Biochemist: How does a binder grip a surface where acidic side chains, costly to strip of water, lie among hydrophobic ones? That is the problem at this site on a GFA family protein from Actinomycetota.

The target is: MAAREASCHCGQLRLEVAGDPFVVSMCHCLACKRRIGSAFGMQAAFTPDQVQIVGSFSDYLRVSDEADRKEHVFHFCPDCGSQVFYTEPDEPDLVVVSVGAFADSSFLPPTESGYDSRRHPWLAVPATIERHDGQ

The starting nanobody is: QVQLVESGGGLVQAGGSLRLSCAASGSTITFNVMGWYRQAPGKQREVVATSYPTGGTTYADSVKGRFTISRDNDKNTVDLQMNNLKPEDTADYYCRAVDFPGLFGRYDYWGQGTQVTVSS

Computed backbone of the complex, before any changes:
Amino acid sequence: MAAREASCHCGQLRLEVAGDPFVVSMCHCLACKRRIGSAFGMQAAFTPDQVQIVGSFSDYLRVSDEADRKEHVFHFCPDCGSQVFYTEPDEPDLVVVSVGAFADSSFLPPTESGYDSRRHPWLAVPATIERHDGQ
Amino acid sequence: QVQLVESGGGLVQAGGSLRLSCAASGSTITFNVMGWYRQAPGKQREVVATSYPTGGTTYADSVKGRFTISRDNDKNTVDLQMNNLKPEDTADYYCRAVDFPGLFGRYDYWGQGTQVTVSS
């Protein structure tokens, strides 16, 4: 069984993860770009039974501008600022971890690309990836 | 398409037991999440128990040790064994199944509910 660890930059917030994510997603929405300071977001989704959280974190609640008004709670290290994972109040069975927090170049590739019409034109994605224009 | 049908509700004396069953029809997929929720009159719907494909389970604090969730992926069923029932367990109980093929394509299914009444 695969065991993985995601962490914030300073190491005090850590997620011990058992097994594989059920999906790895790219996200090109502008909010994800602002949140992470990158040209795109990379998220790996798990169920809570797979994840054990160690350390402390601060929360940021965002309500989407989309018609569904989806709520996301982003959990970040108060010491170093790294966002490591997020949860959704309406979906308690979902824990979404930033792929970069694993700091592992061999981590599983994405199988979907969300808000793909907002993807930078110089950024290529795997040819087989499932593309979506929204959520 | 996908339909969730609950059964096993009814009237029971405090301290008694009931077994709720939920069958998913119209699909052969293995759901990422199957679980039970409940809603008492005048209250918000709350999670009771959840079963994950790994065999992992979670329970609301109020039912832990008394309720047991189990699933059968071959039959696409999820059951809730409820022991030592209390009047505060009185509620409509709903089966839920979730298919997460991706973060950008989620399918959330609910049953129509089964009533459980626990008399004191």
């Amino acid at each position: 069984m695969a065991a993985r660890e995601a962490s914030c930059h300073c190491g005090q917030l850590r997620l011990e993860v058992a097994g594989d994510p059920f999906v790895v997603s790219m996200c090109h929405c502008l909010a994800c770009k602002r949140r992470i300071g990158s040209a795109f977001g990379m998220q790996a989704a798990f169920t809570p039974d797979q994840v054990q959280i160690v350390g402390s974190f601060s929360d940021y609640l965002r309500v989407s501008d989309e018609a569904d008004r989806k709520e996301h709670v982003f959990h970040f290290c108060p010491d170093c600022g790294s966002q490591v994972f997020y949860t959704e109040p309406d979906e308690p069975d979902l824990v979404v971890v930033s792929v970069g927090a694993f700091a592992d170049s061999s981590f599983l590739p994405p199988t979907e690309s969300g808000y793909d019409s907002r993807r930078h034109p110089w950024l290529a994605v795997p040819a087989t990836i499932e593309r979506h224009d929204g959520q | 398409q996908v339909q969730l049908v609950e059964s096993g509700g009814g009237l029971v004396q405090a301290g008694g037991s009931l077994r709720l069953s939920c069958a998913a029809s119209g699909s052969t997929i293995t759901f990422n999440v199957m679980g039970w929720y409940r809603q008492a009159p005048g209250k918000q719907r709350e999670v009771v128990a959840t079963s994950y494909p790994t065999g992992g389970t979670t329970y609301a604090d109020s039912v832990k040790g008394r309720f047991t969730i189990s699933r059968d992926n071959d039959k696409n069923t999820v059951d809730l064994q409820m022991n030592n029932l209390k009047p505060e367990d009185t509620a409509d109980y709903y089966c839920r199944a979730v298919d997460f093929p991706g973060l950008f394509g989620r399918y959330d299914y609910w049953g129509q509910g089964t009533q459980v009444t626990v008399s004191s």

Structural biologist: Every structure and binding effect here is computed rather than measured. Numbering is sequential along each chain, with no antibody scheme. Initially, the binder's Y52 and T54 in CDR2 hydrogen-bond to target D93 and D49, respectively. In CDR3, R96 forms salt bridges with target E91 and D93, while F100, L103 and F104 supply nonpolar contacts.

Biochemist: What does G56I do in the binder's CDR2?

Structural biologist: Predicted affinity is lower. Glycine only grazes target D49, and with isoleucine no reliable binding arrangement emerges. The loop may need glycine's flexibility or small size. The starting design remains the current lead.

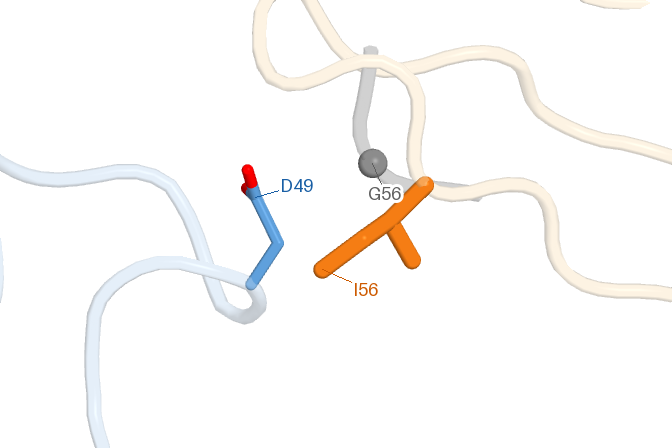
G56I beside target D49, with the old side chain gray, the new one orange and target residues blue. These views use one predicted model apiece and draw its polar contacts as dashes; the text goes by what most predictions agree on, which may be fewer bonds.

Biochemist: And R106Y, in CDR3?

Structural biologist: Predicted affinity is about the same, so arginine stays. It pairs with target E88 but sits near the positive K70, whereas tyrosine just brushes target K70 and E91. Repulsion between binder D108 and target E91 also disappears, so lost attraction and relieved repulsion may cancel.

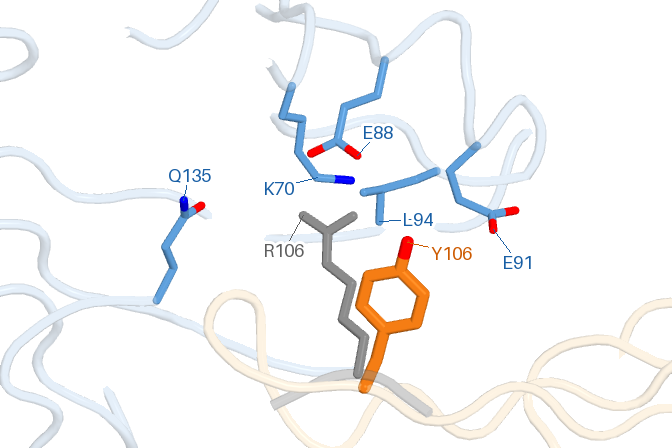
R106Y with target K70, E88 and E91.

Biochemist: What about L103K and F104W together in CDR3?

Structural biologist: That design has lower predicted affinity and is dropped. Leucine lies against target A45, L94 and V96, and phenylalanine against a patch including C27 and Y115. The altered binder cannot be placed with confidence. Burying lysine's charge could be costly, but the swaps aren't separated here.

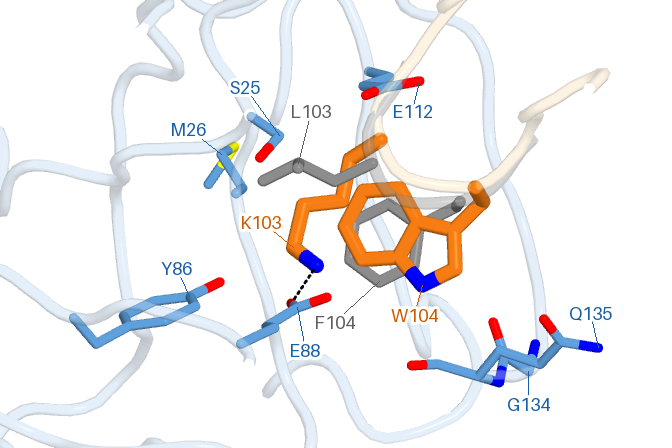
L103K and F104W with target S25, Y86, E88 and E112.

Biochemist: Suppose F104W comes with G105H instead?

Structural biologist: Predicted affinity is higher, and both swaps enter the current lead. Tryptophan keeps target C27, E112 and G114, adds S25 and gives up Y115, H132 and Q135. Histidine packs against and hydrogen-bonds to target H132, where glycine had no steady partner. Binder L103 loses target A45. Neither swap can take the credit alone.

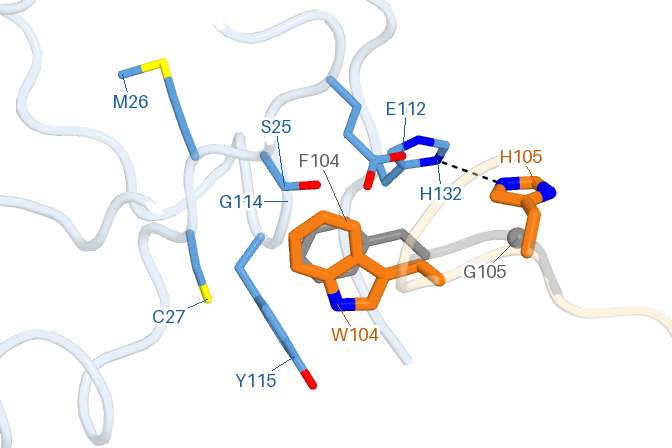
F104W and G105H with target S25, C27, E112 and H132.

Biochemist: How does T58K fare in CDR2?

Structural biologist: It leaves predicted affinity essentially unchanged and isn't kept. Threonine has no lasting contact at this stage, and lysine merely skims target P92. A hydrogen bond appears between binder H105 and target E130, without evident benefit.

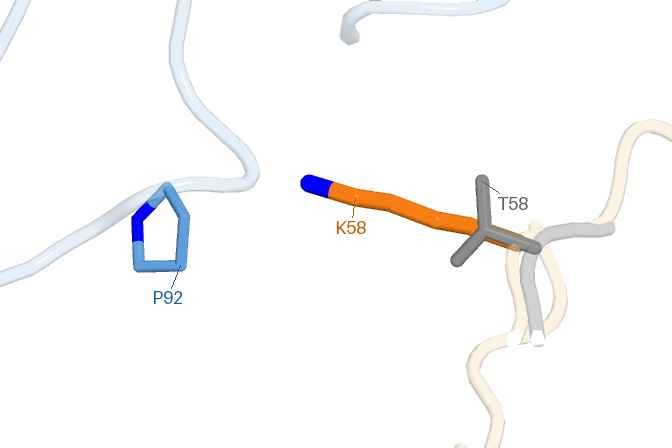
T58K beside target P92.

Biochemist: What happens with V33A, in CDR1?

Structural biologist: Predicted affinity is much higher, making this the current lead. Both side chains rest against target D93, but now binder F100 reaches D93 too. Binder H105 hydrogen-bonds to target E130, and L103 trades target V96 for Q43. My inference is that a smaller residue lets neighboring side chains settle around the aspartate.

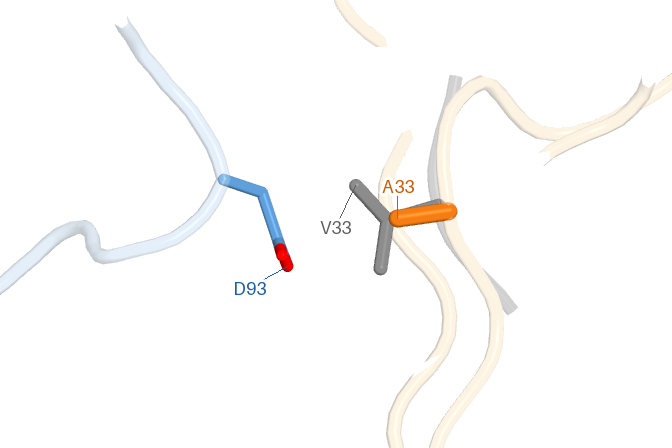
V33A beside target D93.

Biochemist: And T50H, in CDR2?

Structural biologist: Lower predicted affinity, so threonine stays. It hardly meets target D93, whereas histidine hydrogen-bonds to it and packs against both P92 and D93. Those added contacts don't explain the decline, though crowding is possible.

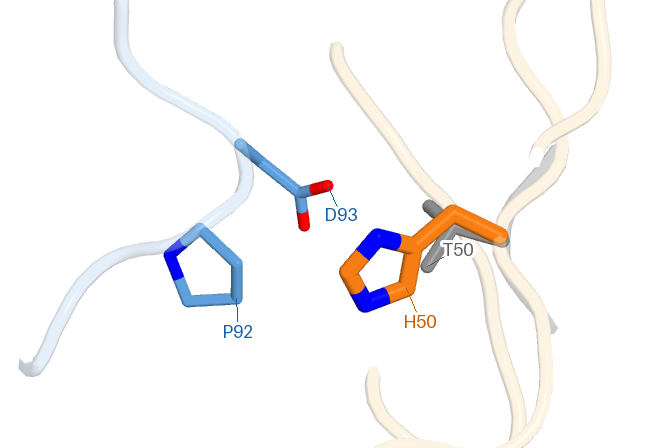
T50H with target P92 and D93.

Biochemist: What does L103V do in CDR3?

Structural biologist: It lowers predicted affinity, and leucine is retained. The backbone hydrogen bond to target E112 survives, but packing against Q43, A45 and L94 goes. Valine is also hydrophobic, yet probably too short to reach them.

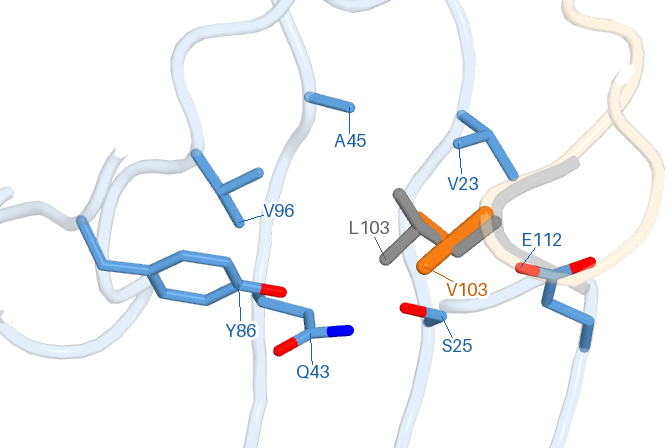
L103V with target Q43, A45 and E112.

Biochemist: What about P53D, in CDR2?

Structural biologist: Predicted affinity is higher, and the swap joins the current lead. Neither residue makes steady contact with the target. Elsewhere, binder Y37 gains target P92 and binder T54 gains Q50, while L103 loses target Q43. The effect looks indirect, perhaps because replacing proline frees the backbone to adjust.

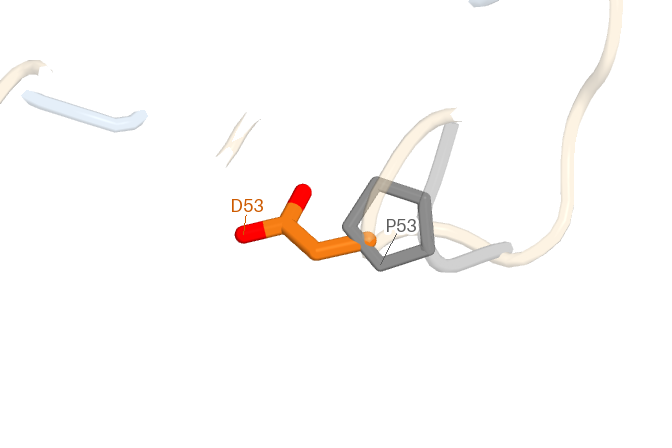
P53D, with no target residue close enough to draw.

Biochemist: How do G102P and R106F fare together in CDR3?

Structural biologist: Predicted affinity is far lower, and neither is kept. Glycine lightly touches target V23 and E112, and proline F22 and V23. Phenylalanine packs against target F22 and L94 but forfeits arginine's salt bridge to E88. Contacts shift widely: binder W104 gains target V23 and A45, while A33 loses target D93 and L103 loses target L94. Either swap could be responsible.

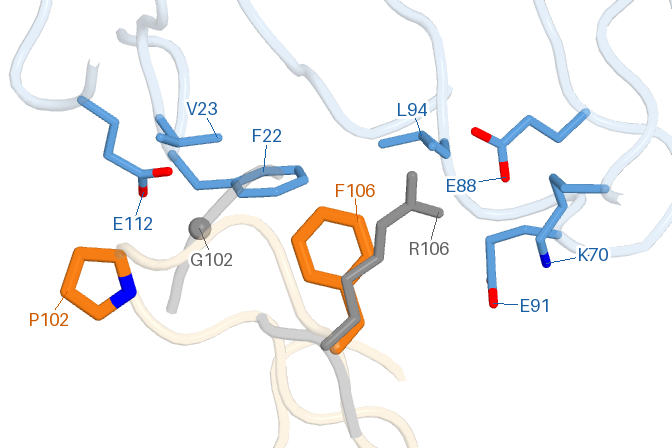
G102P and R106F with target F22, V23, E88 and L94.

Biochemist: And N32Y, in CDR1?

Structural biologist: This design is much lower in predicted affinity and is set aside. Asparagine just brushes target F22. Tyrosine packs against F22 and T47 and hydrogen-bonds to the D93 backbone, but binder F100 loses target D93. The ring may disturb packing worth more than it adds.

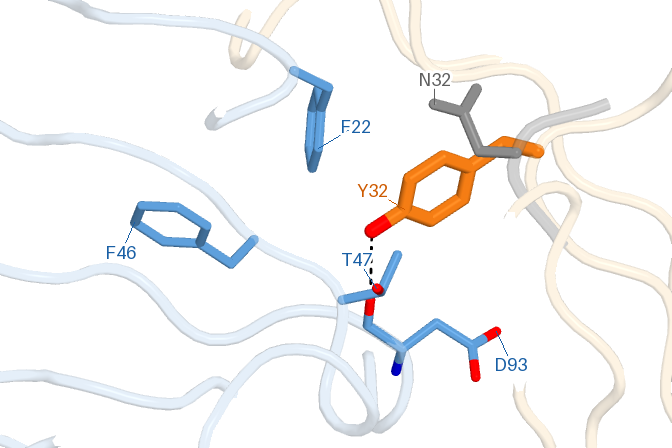
N32Y with target F22, T47 and D93.

Biochemist: What comes of G102W, in CDR3?

Structural biologist: Predicted affinity falls sharply, so glycine stays. Tryptophan replaces glancing contacts with packing against target E112 and E130, while binder Y37 loses target P92. Covering carboxylates may be costly, or the loop may need glycine, which would also fit the proline design.

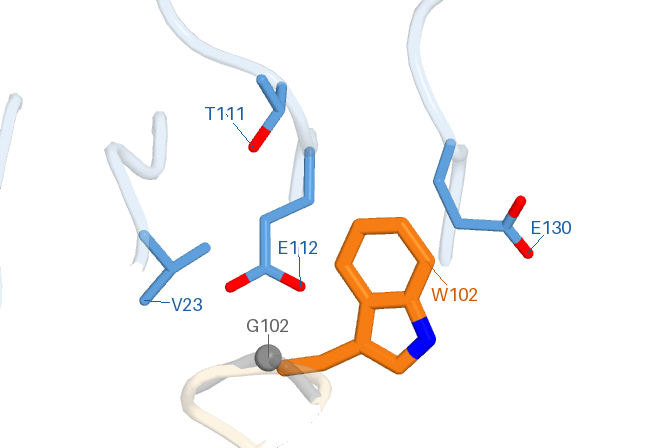
G102W with target V23, E112 and E130.

Biochemist: Suppose A33Y in CDR1 is combined with Y52N in CDR2?

Structural biologist: Much lower predicted affinity, and the current lead stands. In it, both binder positions touch target D93, and Y52 also lies against T47, P48 and D49. The pair yields no dependable model of the complex, so added bulk at one position can't be distinguished from a lost ring at the other.

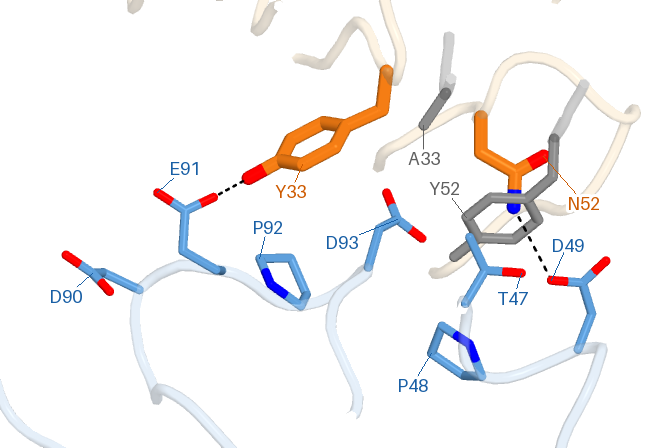
A33Y and Y52N with target T47, P48, D49 and D93.

Biochemist: What about H105D, in CDR3?

Structural biologist: Predicted affinity hardly moves, and histidine stays. Its packing against target H132 goes, and aspartate sits near the similarly charged E130. That looks unfavorable, so the tolerance suggests that histidine's particular contacts matter little.

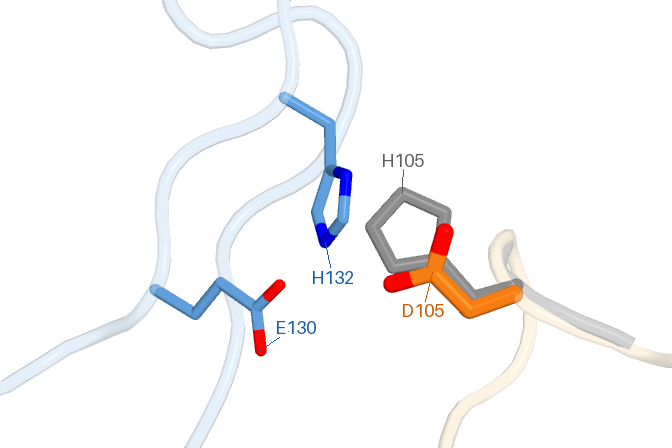
H105D with target E130 and H132.

Biochemist: And W104F, restoring the starting residue there?

Structural biologist: Predicted affinity is similar, so the current lead keeps tryptophan. Both rings meet target C27, E112, G114 and H132. Phenylalanine exchanges S25 for Y115, and binder L103 regains target V96. Either aromatic seems adequate, hinting that the earlier paired gain owed something to replacing G105, though the binder has since changed elsewhere.

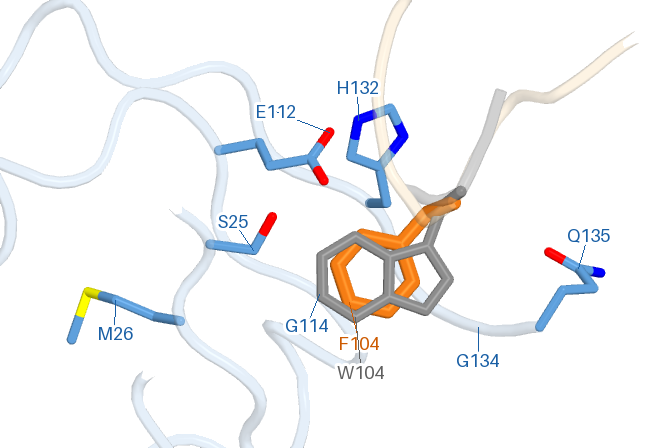
W104F with target S25, E112, G114 and H132.

Biochemist: What does Y52N do alone?

Structural biologist: It makes predicted affinity far lower and is discarded. Asparagine hydrogen-bonds to target D49 and D93 but lacks tyrosine's packing against P48 and D49. Binder R96 also loses its salt bridge to target D93, and F100 its contact with target E91. Hydrogen bonds apparently cannot replace the ring.

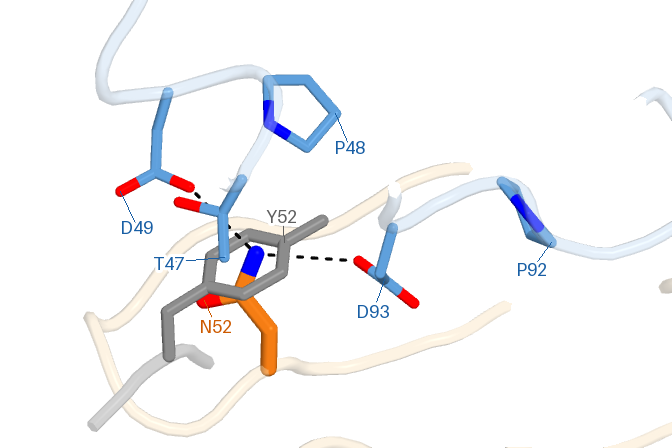
Y52N with target T47, P48, D49 and D93.

Biochemist: And Y52M?

Structural biologist: Predicted affinity is again much lower, so tyrosine stays. No trustworthy placement is found, leaving no new contacts to inspect. Methionine is hydrophobic, but offers neither a flat face for target P48 nor a hydroxyl for D93, and this position probably needs both.

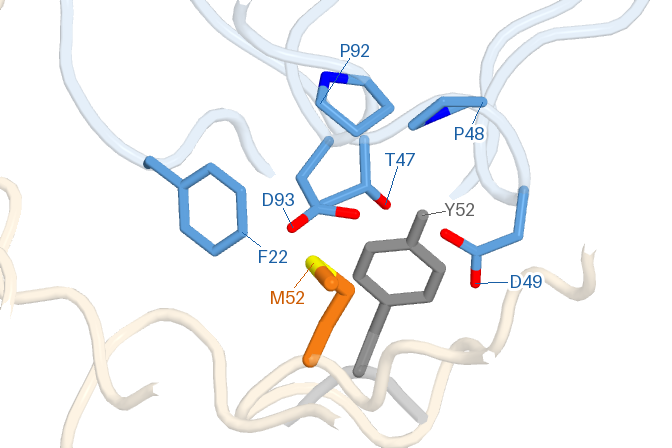
Y52M with target T47, P48, D49 and D93.

Biochemist: Which design is best overall?

Structural biologist: The one carrying V33A, P53D, F104W and G105H. Its predicted affinity is much higher than the starting nanobody's, and its interface is modelled with confidence.

Its sequence is: QVQLVESGGGLVQAGGSLRLSCAASGSTITFNAMGWYRQAPGKQREVVATSYDTGGTTYADSVKGRFTISRDNDKNTVDLQMNNLKPEDTADYYCRAVDFPGLWHRYDYWGQGTQVTVSS

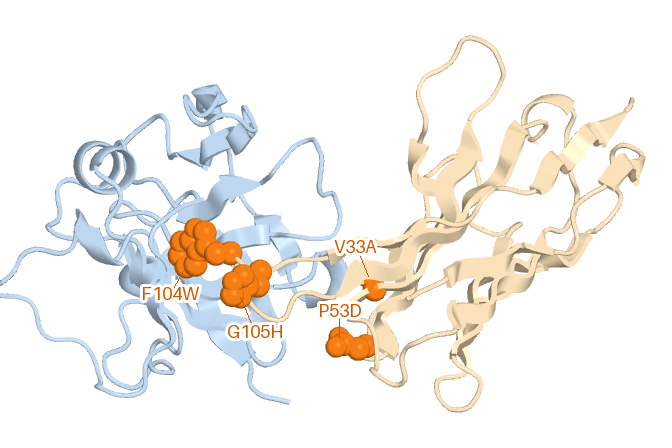
The final complex, with the target pale blue, the binder pale orange and side chains that differ from the start as orange spheres.

Biochemist: So what does this target want from a binder?

Structural biologist: The predictions favor a close fit around target D93: a small alanine at binder position 33, tyrosine at 52 for packing and hydrogen bonding, and R96 and F100 alongside, though those two are never varied. In CDR3, they favor leucine's reach at 103 and either phenylalanine or tryptophan at 104. Aspartate is preferred to proline at 53, apparently indirectly, while 105 accepts histidine or aspartate.

They also favor keeping the binder's glycines at 56 and 102, and avoiding larger rings at 32 and 50, a shorter side chain at 103 or loss of the ring at 52. On this surface, extra contacts from a bigger side chain often come with lower predicted affinity.